# Reviewing an antibody interface with a Syntrophothermus protein

The target was a putative Se/S carrier protein-like domain-containing protein from Syntrophothermus, or possibly one domain of it.

Target sequence: MEEVDWYVLFPNHHEGLRLYRKLQVHGISCTIAPTPRAVSCCCGISLVVPAEAVDEVKAVAETVQVKVEGIVPVAKRKQWKYRSS

Starting antibody Fv: VH: EVQLQESGPSLVKPSQTLSLTCSVTGDLISKNNWSWIRKFPGNKLEYMGYIDKDGDTDYHPSLKSRISITRDTSKNQYYLQLNSVTTEDTATYYCARRGIMYWGQGTSVTVSS VL: DIVLTQSPATLSVTPGDSVSLSCRASQSVGKALHWYQQKSHESPRLLIKYVNQRVSGIPSRFSGSGSGTDFTLSINSVETEDFGMYFCQQLKNDILTFGGGTKLEIK

Predicted starting complex, target first:
């Protein structure tokens, strides 16, 4: 994909895992990932979600009352092959 | 373009097992969550269960004793088995992608002697 | 189980009318409420997810509102292609349930 990944940030891993399980029930694709160093959240676990699912994730988190510190875009490493010229 | 197509018998006798296949093109079943839903005569809809991207399943409690959802990632298909059917299981059966967000074509199944 | 009660069961209208379809839940579902349309001989189509998030490709005349136990699907200026069945569905808990439907028919 895509120029950014969207990271859902949590105050602790319990909230992160709880939302992860609910997102699976809702059919929302997400991946558990280490929180990027560029983000100052104290919890080391985040969820990566597709851009098109961000509003869905917000609705689920509100419904199940999971604390979310933020949902932020983080630059995805582009594979760019330079020819030596 | 993702497409879901249900297939299987249109007529099943009471006490037998109903077996249906959902064939998926345009997406990999290993990368999404997939469900079965049925619509009874009279327009009542019932969620039956799902299989997730890791192969784990969850079923509606009323069906849990007789339902099985499985998959074959090499064929890009997932399956419904419903044991010990009765005439009450007569319905149109749908497979669905992203849980229950995007539905297949549906296949009509009649349970009759 | 969370019971969803849709009203009215049938709604007869003339193209161009604006309508509201009601869905009431037996307990709070927060915002975990979807709306589907099913026309004759077609599969259900997701219109609105999570109360008010219109799915890509759905005309702007469709909108949703509500929270908790009371939800509304609104169709501003019904078109002839809009006639059919409308279902609400909740995802609050592991036992997903559907409403009984509202039939939107031509008067």
């Amino acid at each position: 994909m895509e120029e950014v990944d969207w990271y859902v940030l949590f105050p602790n891993h319990h909230e992160g895992l709880r939302l992860y399980r609910k997102l699976q029930v809702h059919g929302i694709s997400c991946t558990i990932a280490p929180t990027p160093r560029a983000v100052s959240c104290c919890c080391g676990i985040s969820l990566v979600v597709p851009a098109e699912a961000v509003d869905e994730v917000k609705a689920v988190a509100e419904t199940v009352q999971v604390k979310v510190e933020g949902i932020v875009p983080v630059a995805k490493r582009k594979q760019w092959k330079y020819r030596s010229s | 373009e993702v497409q879901l197509q249900e297939s299987g018998p249109s007529l099943v006798k009471p006490s037998q097992t109903l077996s249906l296949t959902c064939s998926v093109t345009g997406d990999l079943i290993s990368k999404n969550n997939w469900s079965w839903i049925r619509k009874f005569p009279g327009n009542k809809l019932e969620y039956m269960g799902y299989i997730d991207k890791d192969g784990d399943t969850d079923y509606h409690p009323s069906l849990k004793s007789r339902i099985s959802i499985t998959r074959d990632t090499s064929k890009n298909q997932y399956y419904l088995q419903l044991n010990s059917v009765t005439t009450e299981d007569t319905a149109t059966y749908y497979c669905a992608r992203r849980g229950i967000m995007y539905w297949g074509q549906g296949t009509s199944v009649t349970v009759s002697s | 189980d969370i019971v969803l009660t849709q009203s009215p069961a049938t709604l007869s209208v003339t193209p161009g009318d604006s309508v509201s379809l009601s869905c009431r839940a037996s307990q709070s579902v927060g915002k975990a409420l979807h709306w589907y349309q099913q026309k004759s001989h077609e599969s259900p189509r997701l219109l609105i997810k999570y109360v008010n998030q219109r799915v890509s490709g759905i005309p702007s005349r469709f909108s949703g509102s509500g929270s908790g136990t009371d939800f509304t699907l609104s169709i501003n200026s019904v078109e002839t292609e809009d006639f059919g069945m409308y279902f609400c569905q909740q995802l609050k808990n592991d036992i997903l349930t559907f409403g009984g439907g509202t039939k939107l028919e031509i008067k």

The site comprised two helical patches, Arg21 to His26 and Asp55 to Val64, and the loop residues Gly27 and Ile28. Target residues have no prefix here, while H: and L: mark the antibody's heavy and light chains, each numbered sequentially. All structures and binding outcomes were computed, and none came from experiment. Each step mutated the baseline, the best design up to that point.

## The light chain along Asp55 to Thr63

Step 1 examined L:Gly30 to Asn and L:Gln53 to Arg. The glycine had grazed Thr63, and the glutamine had rested on Asp55, hydrogen-bonding to its backbone. Predicted binding was greatly diminished, and both mutations were discarded. No reliable pose emerged, leaving the loss unexplained, since charge alone should have favored arginine beside Asp55.

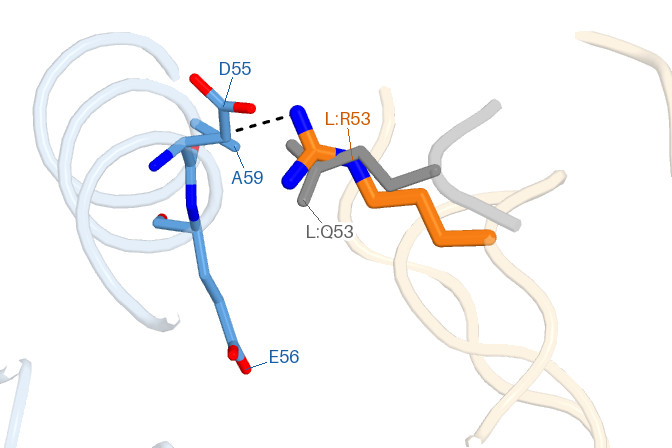
L:Gln53 to Arg beside Asp55, Glu56 and Ala59, with the old side chain gray, the new one orange and target residues blue. In every panel, a dashed line is a polar contact in that particular model; a bond that most other predictions lack is treated as absent in the text.

Step 2 changed H:Asp54 to Val, L:Lys49 to Asn and L:Tyr50 to Glu. The aspartate had brushed Tyr20, and the lysine had formed a salt bridge with Glu56. The tyrosine had hydrogen-bonded to His26 and lain against it, Glu56, Ala59 and Val60. Our model suggested that the set severely hindered recognition, so the baseline stood. The antibody could not be placed with confidence, plausibly because it had lost a broad aromatic contact and now presented negative charge to Glu56.

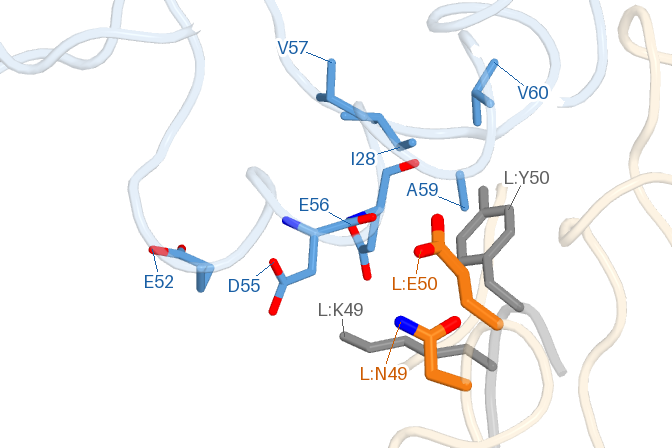
L:Tyr50 to Glu and L:Lys49 to Asn, overlaid on the earlier pose near Glu56, Ala59 and Val60.

Step 3 paired L:Lys31 to Arg with L:Leu91 to Ile. The lysine had salt-bridged Glu62 and the leucine had leaned on His26, while their backbones hydrogen-bonded to Thr63 and His26, respectively. There was reason to expect much weaker binding, and neither was kept. No dependable contacts could be read, although isoleucine's branch next to the backbone may have disturbed the bond to His26.

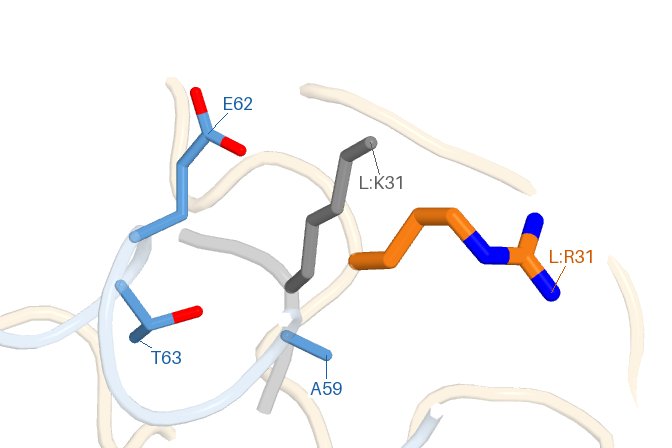
L:Lys31 to Arg beside Ala59, Glu62 and Thr63.

## Both chains around His26, Gly27 and Glu56

Step 4 examined H:Asn32 to Gln, H:Met101 to His and L:Lys49 to Thr. The asparagine had skimmed Gly27, the methionine had skimmed His26 and Glu56, and the lysine had paired with Glu56. Modelled binding fell sharply, and the set was dropped. The pose was uncertain. Losing the lysine's salt bridge was a plausible cause, though not an isolated one.

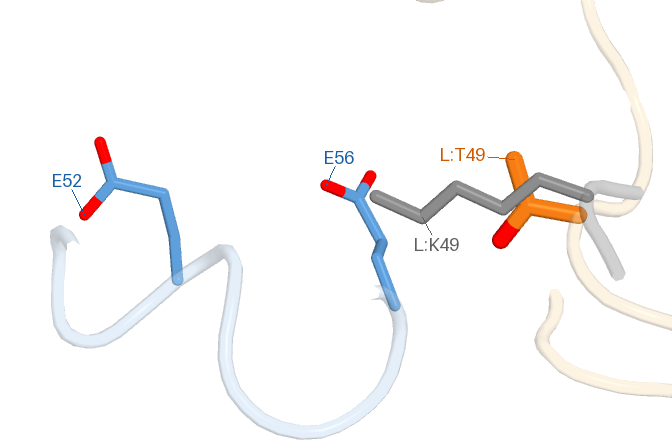
L:Lys49 to Thr, overlaid on the earlier pose near Glu52 and Glu56.

Step 5 changed H:Lys53 to Tyr, H:Arg98 to Asn and H:Gly99 to Gln. The lysine had hydrogen-bonded to Tyr20. The arginine had salt-bridged Glu56 and bonded to the backbone of Gly27, a residue the glycine just reached. Our model suggested far poorer recognition, and the baseline remained. No convincing complex formed, perhaps because a full side chain in place of glycine crowded the heavy chain's third loop.

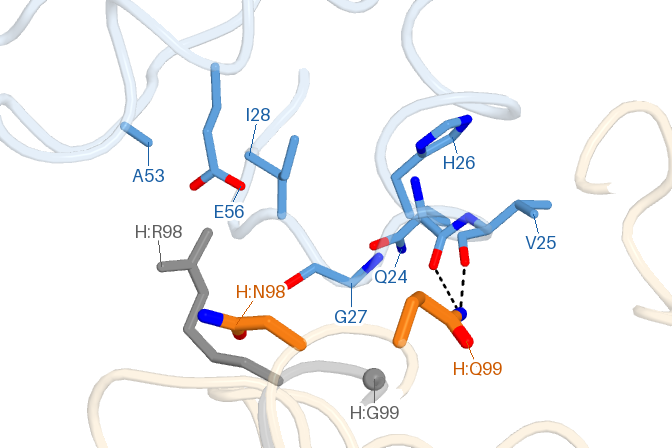
H:Arg98 to Asn and H:Gly99 to Gln near Val25, His26, Gly27 and Glu56.

Step 6 combined L:Val29 to Ala, L:Tyr50 to Gln and L:Leu96 to Glu. The valine and leucine had lightly touched Thr63 and Val25, respectively, while the tyrosine spanned both helical patches. There was reason to expect much weaker binding, so none was retained. The pose was unresolved. Glutamine probably could not replace the ring's flat surface, and glutamate may have been ill suited to nonpolar Val25.

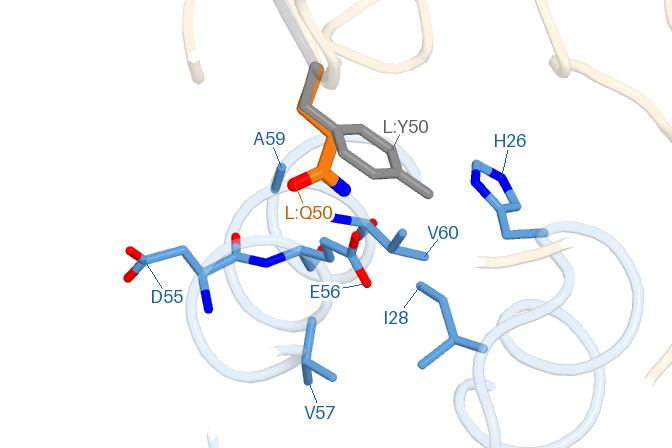
L:Tyr50 to Gln, overlaid on the earlier pose near His26, Glu56, Ala59 and Val60.

Step 7 examined H:Arg98 to Val and L:Leu91 to Val. The arginine had engaged Gly27 and Glu56, and the leucine His26. Computed binding was greatly diminished, and the pair was set aside. No trustworthy pose resulted. As in step 3, a beta-branched residue at L:91 was a suspect, but it had not been tested alone.

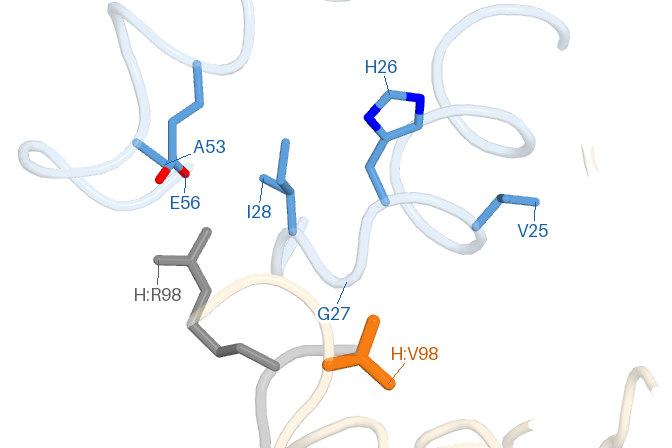
H:Arg98 to Val, overlaid on the earlier pose near Gly27 and Glu56.

Step 8 changed H:Tyr50 to Trp and L:Tyr50 to Leu. The former had rested on Val25, the latter on His26, Glu56, Ala59 and Val60. Our model suggested that recognition suffered badly, and the baseline held. Placement was again unreliable. Leucine lacked the ring and hydroxyl that probably suited His26, though the bulkier tryptophan could also have contributed.

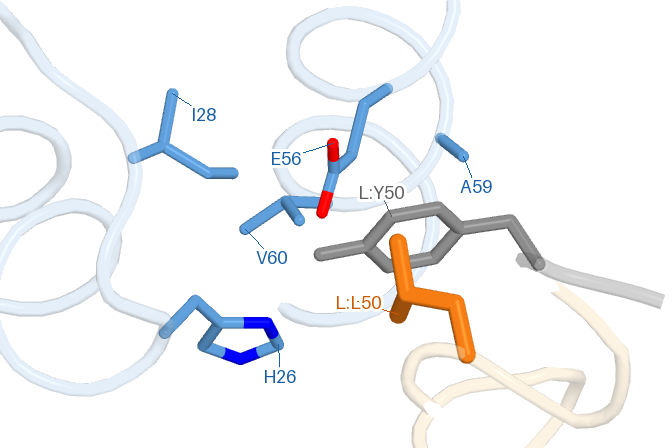
L:Tyr50 to Leu among His26, Ile28, Glu56, Ala59 and Val60.

Step 9 combined H:Arg98 to Asn, L:Gln53 to Met and L:Leu91 to Asn. The arginine had contacted Gly27 and Glu56, the glutamine Asp55, and the leucine His26. There was reason to expect stronger binding, and all three entered the baseline.

L:Asn91 kept the backbone hydrogen bond to His26 and added another to that residue. L:Met53 lay along Asp55 and Glu56, and L:Lys31 gained contact with Ala59. H:Asn98 only grazed Val25, and H:Asn33 lost its packing against Gly27. The light-chain gains may have outweighed these losses, and the arginine's salt bridge appeared dispensable in this setting.

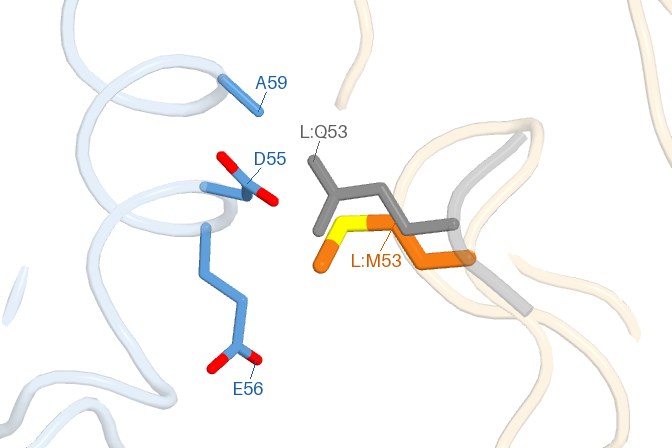
L:Gln53 to Met beside Asp55, Glu56 and Ala59.

## Val25 and the helix from Glu56 to Thr63

Step 10 examined H:Tyr50 to Arg, H:Gly99 to Leu and L:Lys31 to Tyr. The tyrosine had by then only brushed Val25, the glycine had brushed Val25 and His26, and the lysine had engaged Ala59, Glu62 and Thr63. Predicted binding dropped steeply, and the set was rejected.

H:Arg50 grazed Val25, and H:Leu99 packed against it. L:Tyr31 preserved the packing and backbone hydrogen bond but lost the Glu62 salt bridge. That charge pair may have mattered more than the added nonpolar contact.

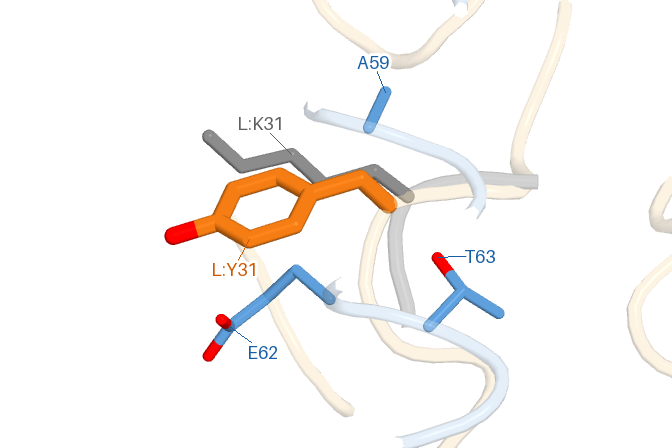
L:Lys31 to Tyr beside Ala59, Glu62 and Thr63.

Step 11 changed L:Val29 to Ile, L:Lys49 to Gln and L:Tyr50 to Asn. The valine had skimmed Thr63, the lysine had paired with Glu56, and the tyrosine had bridged the helices. Our model suggested severely hindered recognition, so the step 9 baseline stayed. No credible pose was found, probably because two neutral amides supplied neither the charge nor the aromatic surface.

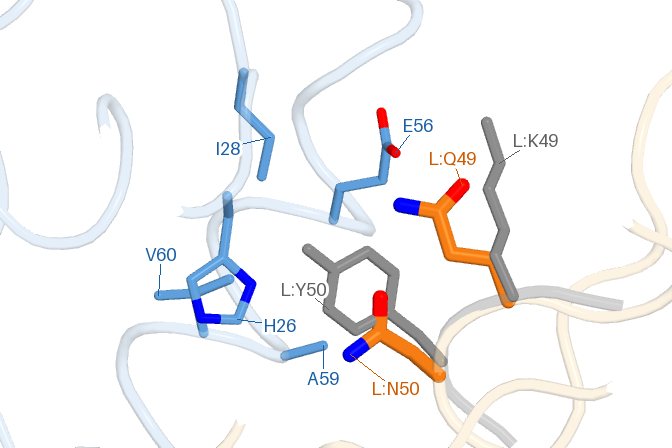
L:Tyr50 to Asn and L:Lys49 to Gln, overlaid on the earlier pose near His26, Glu56 and Val60.

Step 12 combined H:Tyr50 to Phe, H:Gly99 to Ser and L:Gly30 to Pro. The old contacts were all marginal: H:Tyr50 with Val25, H:Gly99 with Val25 and His26, and L:Gly30 with Thr63. There was reason to expect much weaker binding, and none advanced.

H:Phe50 made no persistent contact, H:Ser99 brushed His26, and L:Pro30 settled against Glu62 and Thr63. These contacts did not explain the loss, although replacing two glycines might have strained the loops.

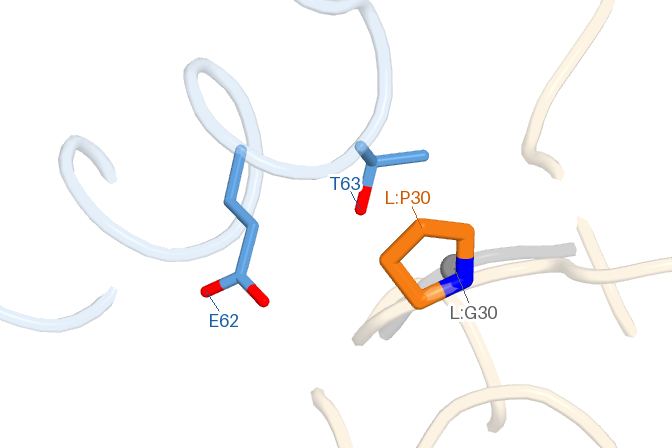
L:Gly30 to Pro beside Glu62 and Thr63.

## The heavy chain around Arg21, Gln24 and Val25

Step 13 examined H:Ile29 to Val, H:Asn33 to Phe and H:Asp54 to Gly. Only the asparagine had held a steady contact, a hydrogen bond to the Gln24 backbone. Predicted binding was enhanced, and this became the baseline.

H:Phe33 lay against Gln24 and Val25, while the other two still lacked steady contacts. Covering that surface with a ring was the likeliest benefit, though indirect effects of the other mutations remained possible.

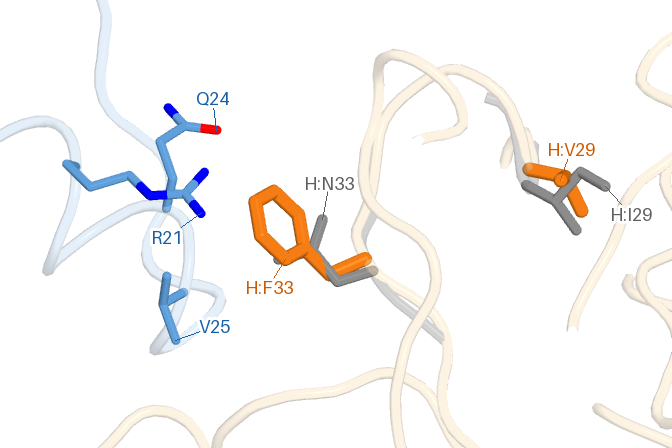
H:Asn33 to Phe and H:Ile29 to Val, shown with Arg21, Gln24 and Val25.

Step 14 changed H:Lys53 to Thr and H:Ile100 to Leu. In this baseline the lysine had hydrogen-bonded to Gln24, and the isoleucine had grazed His26 and Glu56. Our model suggested enhanced recognition, and both were carried forward.

H:Thr53 scarcely reached Gln24, and H:Leu100 had no lasting contact. The gains lay elsewhere: H:Asp52 formed a salt bridge with Arg21, H:Tyr50 regained its packing against Val25, and L:Tyr50 reached Ile28. The pair may have let the antibody settle more closely, perhaps by removing a long, positive side chain near Arg21.

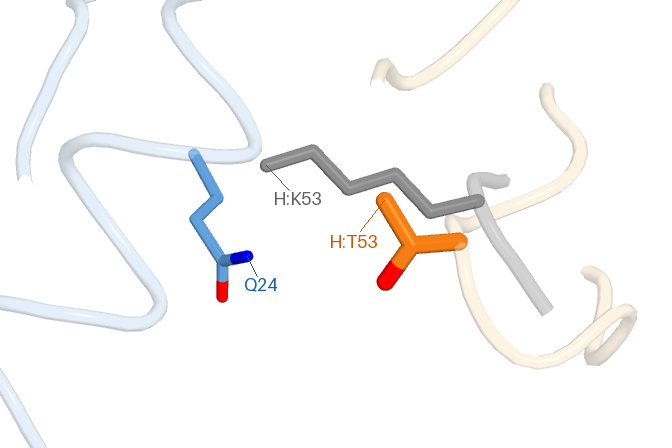
H:Lys53 to Thr beside Gln24.

Step 15 combined H:Phe33 to His, H:Asn98 to Tyr and L:Gly30 to Lys. The phenylalanine had covered Arg21, Gln24 and Val25, the asparagine had hydrogen-bonded to the Val25 backbone, and the glycine had skimmed Thr63. There was reason to expect much weaker binding, and the baseline was retained. Without a reliable pose, a more polar ring at H:33, crowding at H:98 and the lost glycine all remained possible causes.

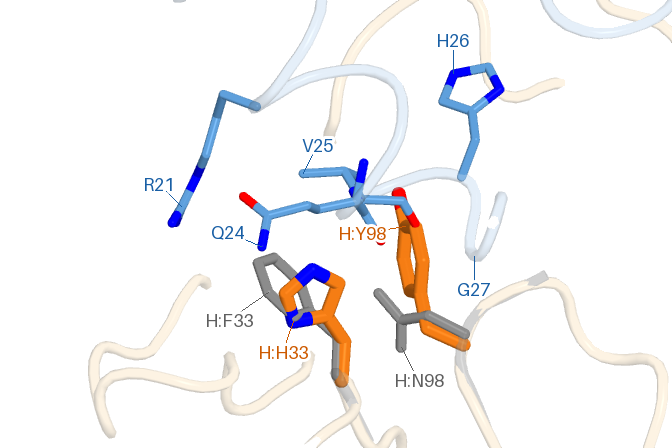
H:Phe33 to His and H:Asn98 to Tyr, overlaid on the earlier pose near Arg21, Gln24 and Val25.

## The whole interface

The best design came from step 14 and carried the mutations of steps 9, 13 and 14. Its predicted binding was far better than the start's, and its interface was modelled with confidence.

Final Fv: VH: EVQLQESGPSLVKPSQTLSLTCSVTGDLVSKNFWSWIRKFPGNKLEYMGYIDTGGDTDYHPSLKSRISITRDTSKNQYYLQLNSVTTEDTATYYCARNGLMYWGQGTSVTVSS VL: DIVLTQSPATLSVTPGDSVSLSCRASQSVGKALHWYQQKSHESPRLLIKYVNMRVSGIPSRFSGSGSGTDFTLSINSVETEDFGMYFCQQNKNDILTFGGGTKLEIK

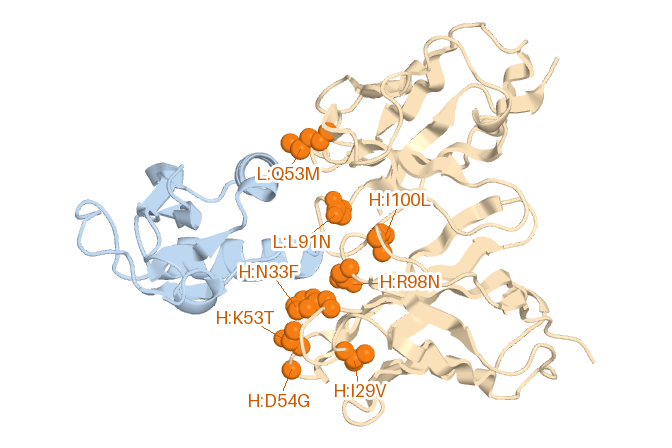
The final complex, with the target pale blue, the antibody pale orange and side chains that differ from the start as orange spheres.

The predictions favored a light chain with L:Tyr50 spanning both helices and sharing His26 with a small polar partner, L:Asn91. Positive L:Lys49 and L:Lys31 met Glu56 and Glu62, and negative L:Asp94 met Lys22. The long side chains of L:Met53 and L:Lys92 rested by Asp55 and Thr63, respectively. On the heavy chain, the predictions favored aromatic H:Phe33 and H:Tyr50 at Arg21 and Val25, acidic H:Asp52 opposite Arg21, and the compact amide of H:Asn98 at the Val25 backbone.

They disfavored designs that replaced L:Tyr50, H:Tyr50, L:Lys49 or L:Lys31, put a beta-branched residue at L:91, or gave up L:Gly30 or H:Gly99. Every step changed several residues, so these cautions rested on combinations rather than single mutations.